# Fitting a nanobody around a methionine

A methionine sits on a helix of our target, a response regulatory domain-containing protein from Alphaproteobacteria. Around it lie small alanines, other hydrophobic side chains and a loop bearing two aspartates.

Target: MTELCRVLYVDDDPDLRSMAELALGTVGGLAVTLCADGAQAPMLARVSQAQMVLLDVVMPGLDGPGTLAALRADDFTASLPVLFVTAKDTDAERAELLALGAVGVITKPLDLMGMAAQVKAIWAGLPGE

Starting nanobody: EVQLVESGGGTVQPGGSLRLSCEVSGTISRVLFTGWDRQAPGKQRELVATILSDGTIFYADSVKGRFAISRDKDKNTVYLEMNNLKPEDTAVYYCDVLYLDEDTGVYERSWGQGTQVTVSS

Folding the sequences together gives this model.
């Protein structure tokens, strides 16, 4: 089983990007690449060799669903697991995001101490090699 | 439909220079990136240089300082200036683009047939 080491975090909010780096990087030991603009996510995922993308749902310009569609269109990123990050935690919202092809959903506010363990657990549960 | 036509490849000695061109035809909008990949014999395809939608430019570490990417929006052409070429730069170079096709509403990635660059010593 390949261990999770590198993630891309996509969110237009600089405070959330800083919090994600603390939670995933400092606390979680992951190499975190931060992305402020969904349109840049496919290339940043490739150049950083990200293994998983955490993707905010609501962003100006290219939103989370649009960013996922762009990732799927590029063969270098088309198979990357995507976790949506959302403030909306209804059964309907979760089902919609999973139907788009996400492997999971993380609810805001970001859990500084627990987020990395949650992400790693989702990674470990993905269909393997 | 978008089509990409590369030109400018060839054989040069170490330390030489080449300029690659890529003409992009068709109506495209919402370009997320355009740039150049390369593939050497027996190796995986790798990124060389790319221009993102906001004008941000990335270079692979192996070419940084020697290669320069640019775009002429009026001619819909992407260039790669390659200076101080080394034998390890020998590869087929591909121009590519990731864009939204507004007629279909689908993101697509397209690339050309490639152009050979050979640096012989």
């Amino acid at each position: 089983m390949t261990e999770l080491c590198r993630v891309l975090y996509v969110d237009d909010d600089p405070d959330l990007r800083s919090m994600a780096e603390l939670a995933l990087g400092t606390v979680g030991g992951l190499a975190v690449t931060l992305c402020a603009d969904g349109a840049q996510a496919p290339m940043l995922a490739r150049v950083s060799q990200a293994q998983m993308v955490l993707l905010d749902v609501v962003m100006p310009g290219l939103d989370g669903p649009g960013t996922l569609a762009a990732l799927r269109a590029d063969d270098f990123t088309a198979s990357l697991p995507v976790l949506f990050v959302t403030a909306k935690d209804t059964d309907a919202e979760r089902a919609e995001l999973l139907a788009l092809g996400a492997v999971g959903v993380i609810t805001k506010p970001l859990d500084l101490m627990g987020m990395a363990a949650q992400v790693k657990a989702i990674w470990a549960g993905l269909p393997g090699e | 439909e978008v089509q990409l036509v590369e030109s400018g490849g060839g054989t040069v000695q170490p330390g030489g220079s080449l300029r690659l061109s890529c003409e992009v035809s068709g109506t495209i909008s919402r370009v997320l990136f355009t740039g150049w990949d390369r593939q050497a014999p027996g190796k995986q395809r790798e990124l060389v240089a790319t221009i993102l939608s906001d004008g941000t430019i990335f270079y692979a570490d192996s070419v940084k300082g020697r290669f320069a990417i640019s775009r002429d929006k009026d001619k819909n052409t992407v260039y790669l200036e390659m200076n101080n070429l080394k034998p390890e730069d020998t590869a087929v170079y591909y121009c590519d683009v990731l864009y939204l096709d507004e007629d279909t509403g689908v993101y697509e990635r397209s690339w050309g047939q490639g152009t050979q660059v050979t640096v012989s010593s």

Numbering runs sequentially along each chain, not by an antibody scheme. Every structure and binding effect here is a computed estimate that only experiments could confirm.

That methionine is the target's Met43, and the starting binder surrounds it with Phe33, Leu47, Thr50, Leu52 and Phe58. Each round makes one or two swaps in the baseline, the best binder so far.

## Round 1

Problem: With Leu98 to Thr and Tyr107 to Gly, would the complex be more or less stable?

Solution: Far less stable, by prediction. In the baseline's CDR3, Leu98 rests on the target's Pro42 and Ala73, while Tyr107 covers its Leu62, Ala69 and Ala70. The variant finds no reliable pose. Both swaps remove hydrophobic surface, so either could be responsible.

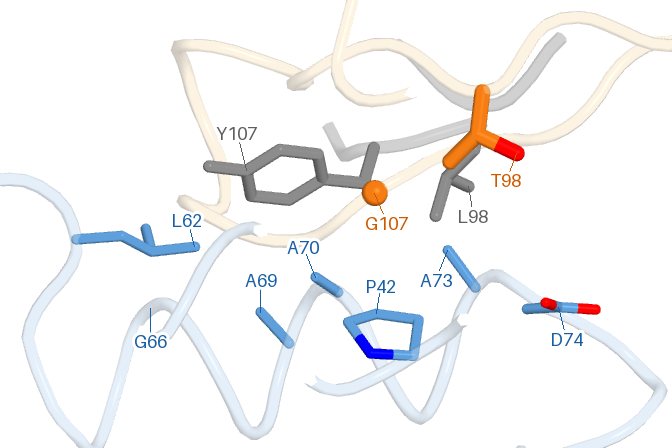
Leu98 to Thr and Tyr107 to Gly, overlaid on the baseline pose near Pro42, Leu62 and Ala70, with old side chains gray, new ones orange and target residues blue. Throughout, dashed lines are the polar contacts of just the one model drawn; the description keeps to bonds found in a majority of the models.

## Round 2

Problem: Characterise the binding outcome of Arg30 to Leu with Phe33 to Ile.

Solution: Predicted binding is badly impaired, with no dependable pose. In CDR1, Arg30 only grazes the target's Leu62, whereas Phe33 presses against Met43. Rings pair well with methionine, making Phe33 the likelier loss, though the swaps are not separated.

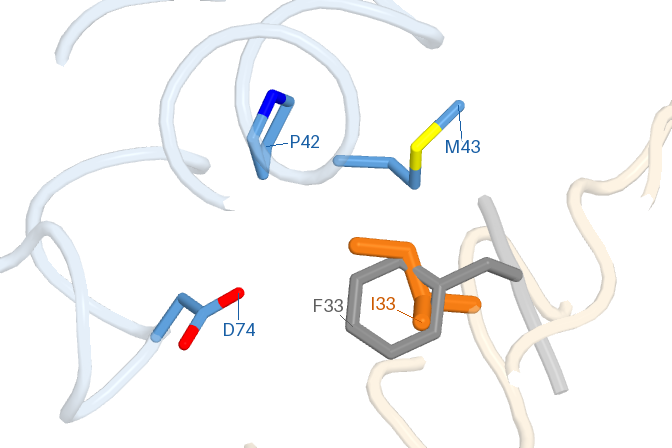
Phe33 to Ile beside the target's Pro42, Met43 and Asp74.

## Round 3

Problem: Would Tyr107 to Phe with Glu108 to Arg count as affinity maturation?

Solution: Yes, modelled affinity matures, and this becomes the baseline. Phe107 keeps tyrosine's contacts with the target's Leu62, Ala69 and Ala70, so the hydroxyl looks dispensable. Position 108 just brushes the target's Ala73 either way. These unchanged contacts neither explain the gain nor assign the credit.

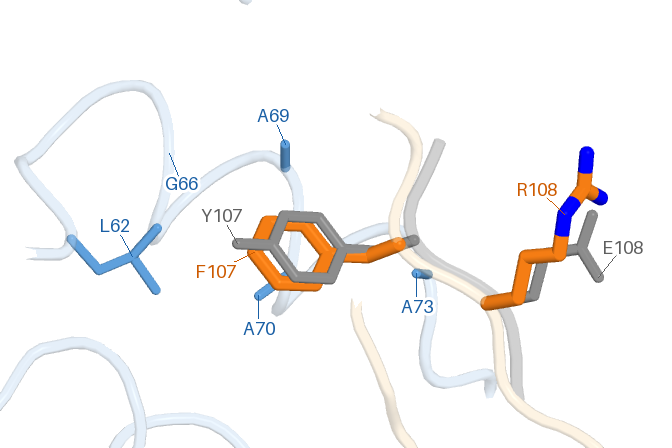
Tyr107 to Phe and Glu108 to Arg near the target's Leu62, Ala69, Ala70 and Ala73.

## Round 4

Problem: True or false: with Leu32 to Phe, the binder no longer binds as well as the baseline.

Solution: True, it is predicted to bind far less well. Leu32 in CDR1 lies against the target's Ala39, and phenylalanine reaches Ala70 too. The extra contact does not explain the drop; perhaps the rigid ring fits awkwardly.

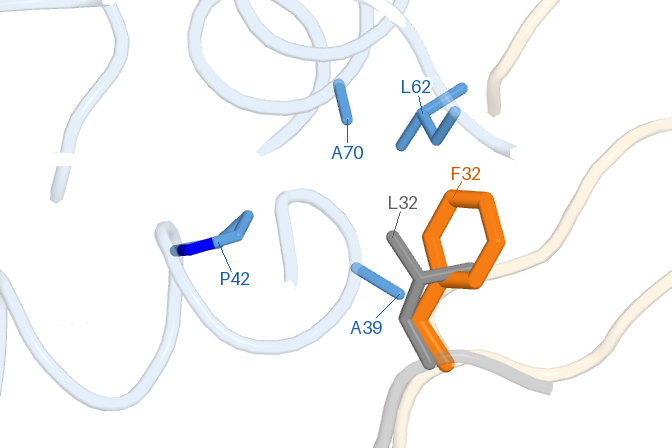
Leu32 to Phe near the target's Ala39 and Ala70.

## Round 5

Problem: Describe how the variant with Leu32 to Arg and Arg108 to Lys binds compared with the baseline.

Solution: Much more weakly, the prediction says, and without a credible pose. Lys108 preserves a charge at the interface's edge. Arg32 replaces a hydrophobic contact on the target's Ala39 with a long, charged side chain, making it the stronger suspect.

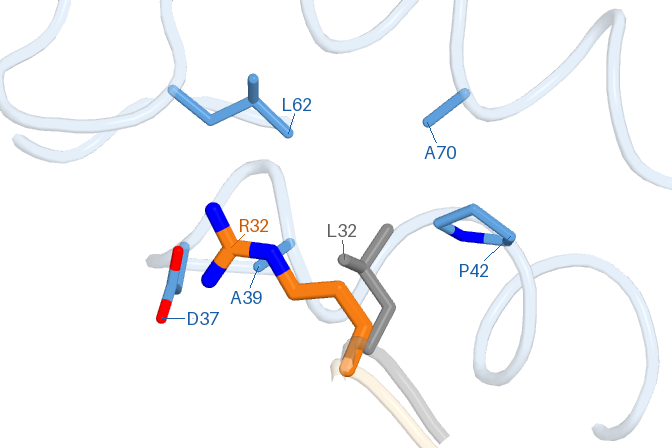
Leu32 to Arg, overlaid on the baseline pose near the target's Asp37, Ala39 and Leu62.

## Round 6

Problem: Would Phe58 to Ala with Phe107 to Glu make the complex more or less stable?

Solution: Far less stable, as computed, with no convincing pose. Phe58 in CDR2 normally covers the target's Leu44 and Val47, and Phe107 its Leu62, Ala69 and Ala70. Alanine is probably too short and glutamate too polar, but their effects are entangled.

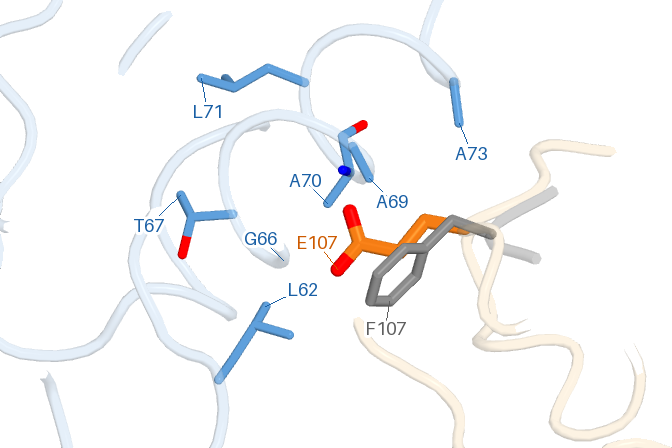
Phe107 to Glu, overlaid on the baseline pose near the target's Leu62, Ala69 and Ala70.

## Round 7

Problem: Characterise the binding outcome of Phe58 to Asp.

Solution: Modelled binding is severely impaired, and no trustworthy pose emerges. This single swap shows that position 58 matters by itself. The target's Leu44 and Val47 lose their aromatic partner and offer a carboxylate nothing to pair with.

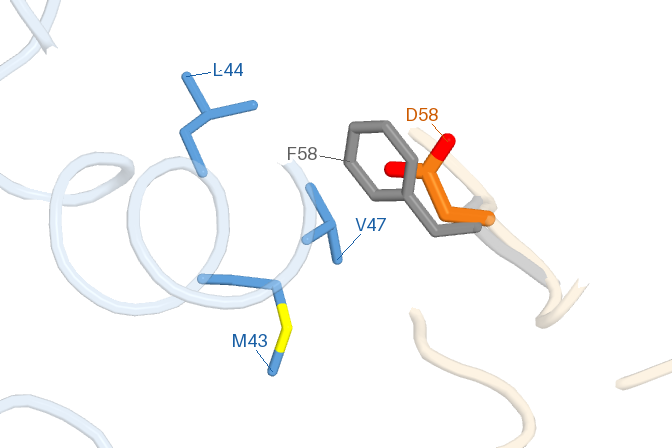
Phe58 to Asp, overlaid on the baseline pose by the target's Met43, Leu44 and Val47.

## Round 8

Problem: Is Phe58 to Ser an affinity-maturing change?

Solution: No, predicted affinity erodes sharply, and the pose is again uncertain. Serine is neutral, so charge alone seems not to explain the previous round. The shared problem is probably losing a large hydrophobic side chain over the target's Leu44 and Val47.

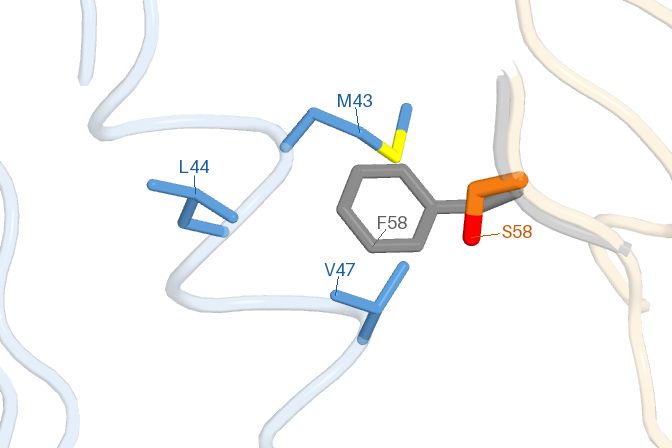
Phe58 to Ser, overlaid on the baseline pose by the target's Met43, Leu44 and Val47.

## Round 9

Problem: True or false: with Phe33 to Asn, the binder falls short of the baseline.

Solution: True, expected binding is far weaker. Asn33 still touches the target's Met43, but the binder's Leu98 loses Ala73, and its Arg109 stops packing on Asp74 and moves away from Arg46. The ring may help seat CDR3.

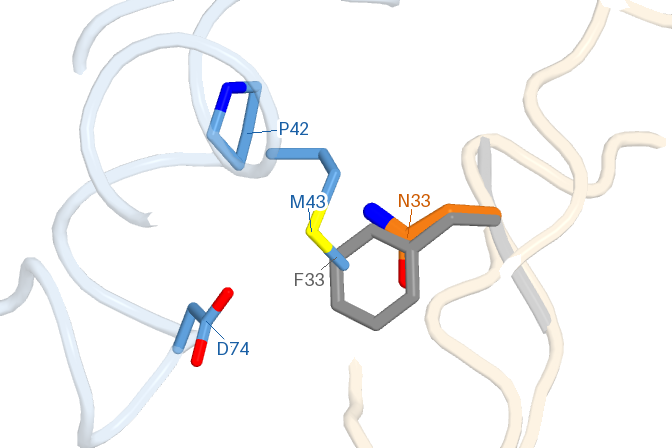
Phe33 to Asn beside the target's Pro42, Met43 and Asp74.

## Round 10

Problem: Describe how the variant with Leu32 to Met and Phe107 to Val binds.

Solution: It is predicted to bind more weakly than the baseline. Val107 retains only the target's Ala70, while Met32 extends from Ala39 to Leu62 and Ala70. The binder's Arg109 also stops packing on Asp74 and Phe76. Methionine may partly fill the space the ring vacates, though neither swap is tested alone.

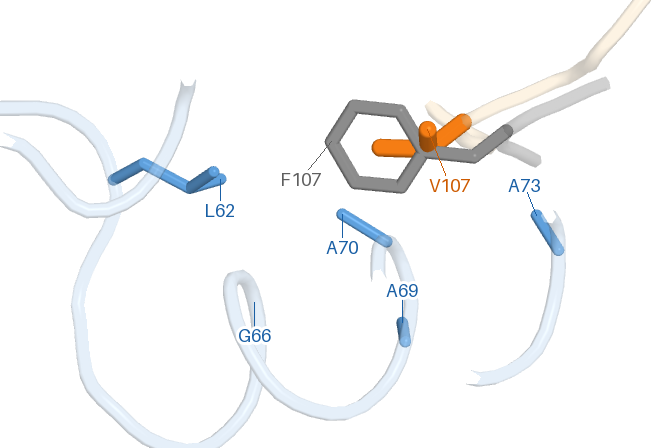
Phe107 to Val near the target's Leu62, Ala69 and Ala70.

## Round 11

Problem: With Ser53 to Tyr and Asp54 to His, would the complex be more or less stable?

Solution: Much less stable in the model. In CDR2, Tyr53 leans on the target's Ala39, which serine scarcely reaches. His54 gives up aspartate's hydrogen bond to the target's Gln40 and merely skims its Asp37. Either the lost bond or the added bulk could be the cost.

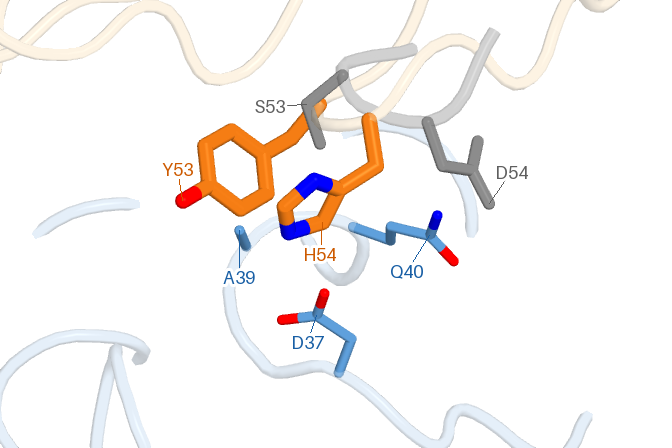
Ser53 to Tyr and Asp54 to His near the target's Asp37, Ala39 and Gln40.

## Round 12

Problem: Characterise the binding outcome of Arg108 to Lys.

Solution: Predicted binding is essentially unchanged, so Arg108 stays. Both side chains are positive and hardly touch the target's Ala73. This points to Arg32 as the trouble in round 5.

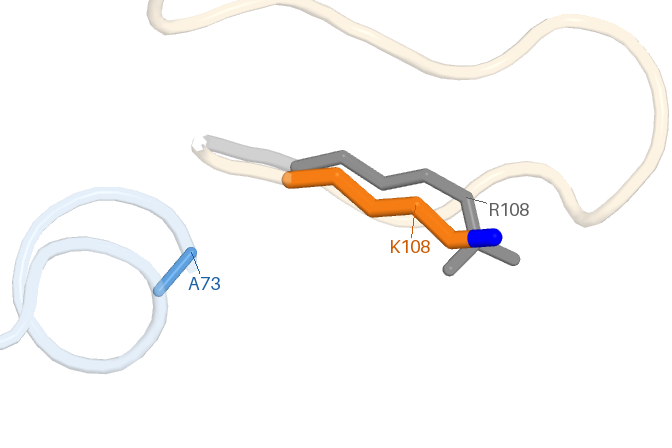
Arg108 to Lys beside the target's Ala73.

## Round 13

Problem: Would Phe33 to Tyr count as affinity maturation?

Solution: Yes, computed affinity matures, and Tyr33 joins the baseline. The ring stays on the target's Met43, and the side chain now also packs against Asp74 and hydrogen bonds to it. The hydroxyl apparently adds a polar anchor without sacrificing the aromatic contact.

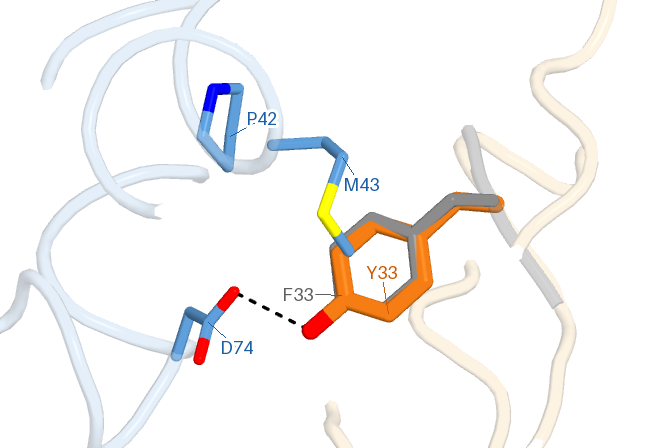
Phe33 to Tyr beside the target's Pro42, Met43 and Asp74.

## Round 14

Problem: True or false: with Thr50 to Ser and Phe107 to Ser, the binder no longer matches the baseline.

Solution: True, predicted binding falls a long way. Ser50 in CDR2 keeps threonine's contact with the target's Met43, but Ser107 holds only Ala70, abandoning Leu62 and Ala69. The binder's Arg109 also loses its packing on Asp74 and its salt bridge to Asp75. The missing ring is the likelier cause, though not an isolated one.

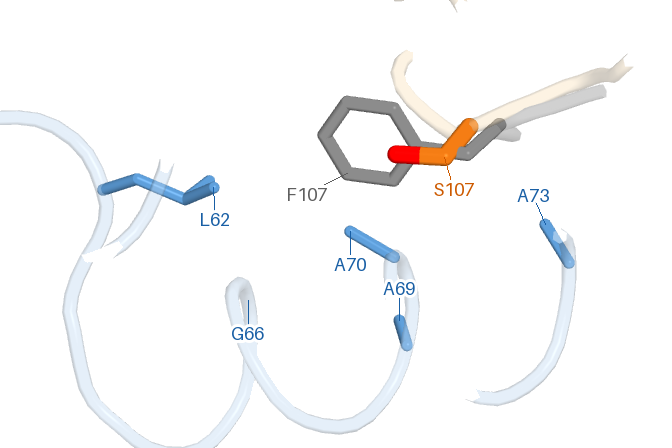
Phe107 to Ser near the target's Leu62, Ala69 and Ala70.

## Round 15

Problem: Describe how the Phe107 to Gln variant binds compared with the baseline.

Solution: Far more weakly, by prediction, and with no reliable pose. Here position 107 changes alone. Glutamine has length, but its polar amide seems a poor substitute for a flat ring over the target's Leu62, Ala69 and Ala70.

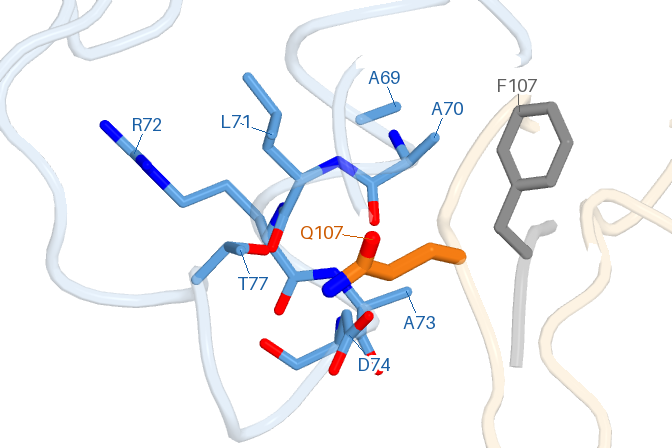
Phe107 to Gln, overlaid on the baseline pose near the target's Ala69, Ala70 and Ala73.

## Round 16

Problem: Would Arg109 to Gln make the complex more or less stable?

Solution: More stable, as modelled, so Gln109 enters the baseline. Arg109 in CDR3 forms salt bridges with the target's Asp74 and Asp75, but sits near its positive Arg46. Neutral glutamine instead packs on Asp75 and hydrogen bonds to its backbone. The binder's Trp111 gains a hydrogen bond to Asp75, and its Phe58 picks up Met43. These contacts and the relieved repulsion plausibly outweigh the lost salt bridges.

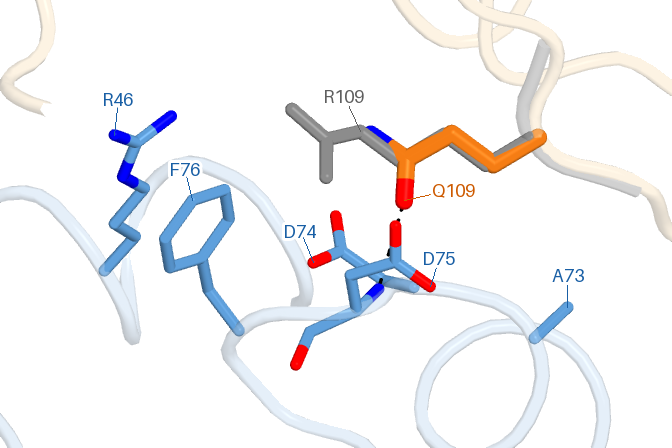
Arg109 to Gln among the target's Arg46, Asp74, Asp75 and Phe76.

## Round 17

Problem: Characterise the binding outcome of Tyr33 to Leu.

Solution: Expected binding is heavily impaired, with no dependable pose. Leucine has neither the ring that meets the target's Met43 nor the hydroxyl that bonds to Asp74. As the isoleucine variant hinted, hydrophobicity alone seems insufficient.

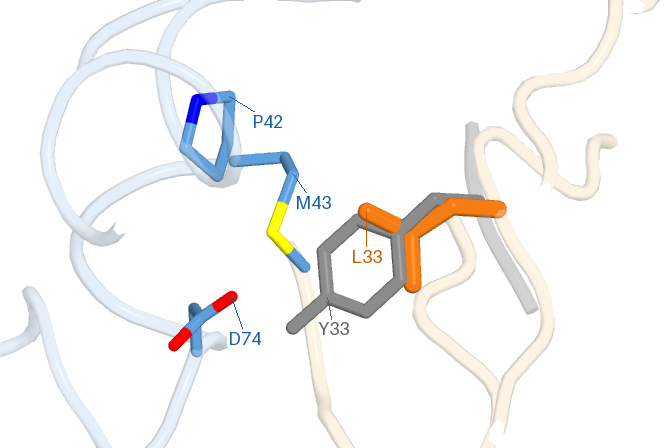
Tyr33 to Leu, overlaid on the baseline pose by the target's Pro42, Met43 and Asp74.

## Round 18

Problem: Is Leu98 to Ile an affinity-maturing change?

Solution: No, predicted affinity erodes. Ile98 keeps the target's Ala73 and Asp74 but loses Pro42. Isoleucine branches closer to the backbone, which probably gives it the wrong shape to span all three.

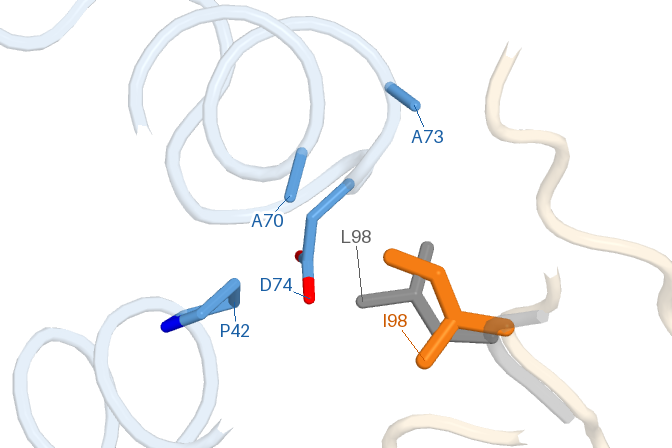
Leu98 to Ile near the target's Pro42, Ala73 and Asp74.

## What this target wants

The best design carries Phe33 to Tyr, Tyr107 to Phe, Glu108 to Arg and Arg109 to Gln. It is predicted to bind far better than the start, with a confidently modelled interface.

Final nanobody: EVQLVESGGGTVQPGGSLRLSCEVSGTISRVLYTGWDRQAPGKQRELVATILSDGTIFYADSVKGRFAISRDKDKNTVYLEMNNLKPEDTAVYYCDVLYLDEDTGVFRQSWGQGTQVTVSS

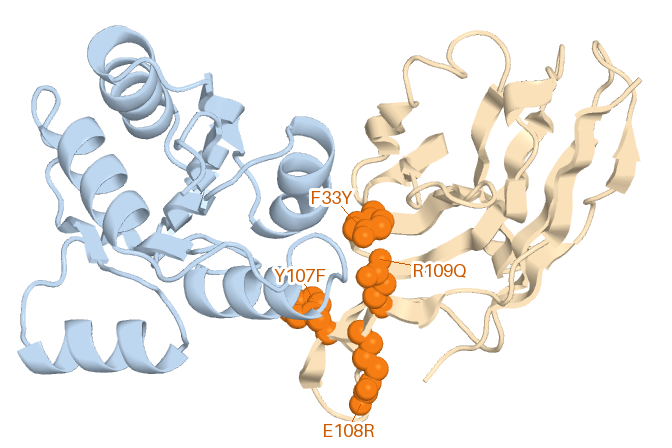
The final complex, with the target pale blue, the binder pale orange and side chains that differ from the start as orange spheres.

The predictions favor aromatic rings at three binder positions: Tyr33 on the target's Met43 and Asp74, Phe58 on its Met43, Leu44 and Val47, and Phe107 on its Leu62, Ala69 and Ala70. They prefer leucine at 32, against Ala39, and at 98, against Pro42 and Ala73.

Around that core, they favor neutral Gln109 beside the target's Asp75 and accept arginine or lysine at 108. The binder's Asp54 keeps its hydrogen bond to Gln40. Its framework contributes too, though untested by swaps: Asp37 forms a salt bridge with the target's Arg46, Leu47 rests on Met43 and Arg46, and Arg45 and Trp111 meet Phe76.

The models advise against trading the three rings for small, aliphatic or polar side chains, putting a ring or charge at 32, or placing arginine at 109, where the target's Arg46 lies close to its aspartates.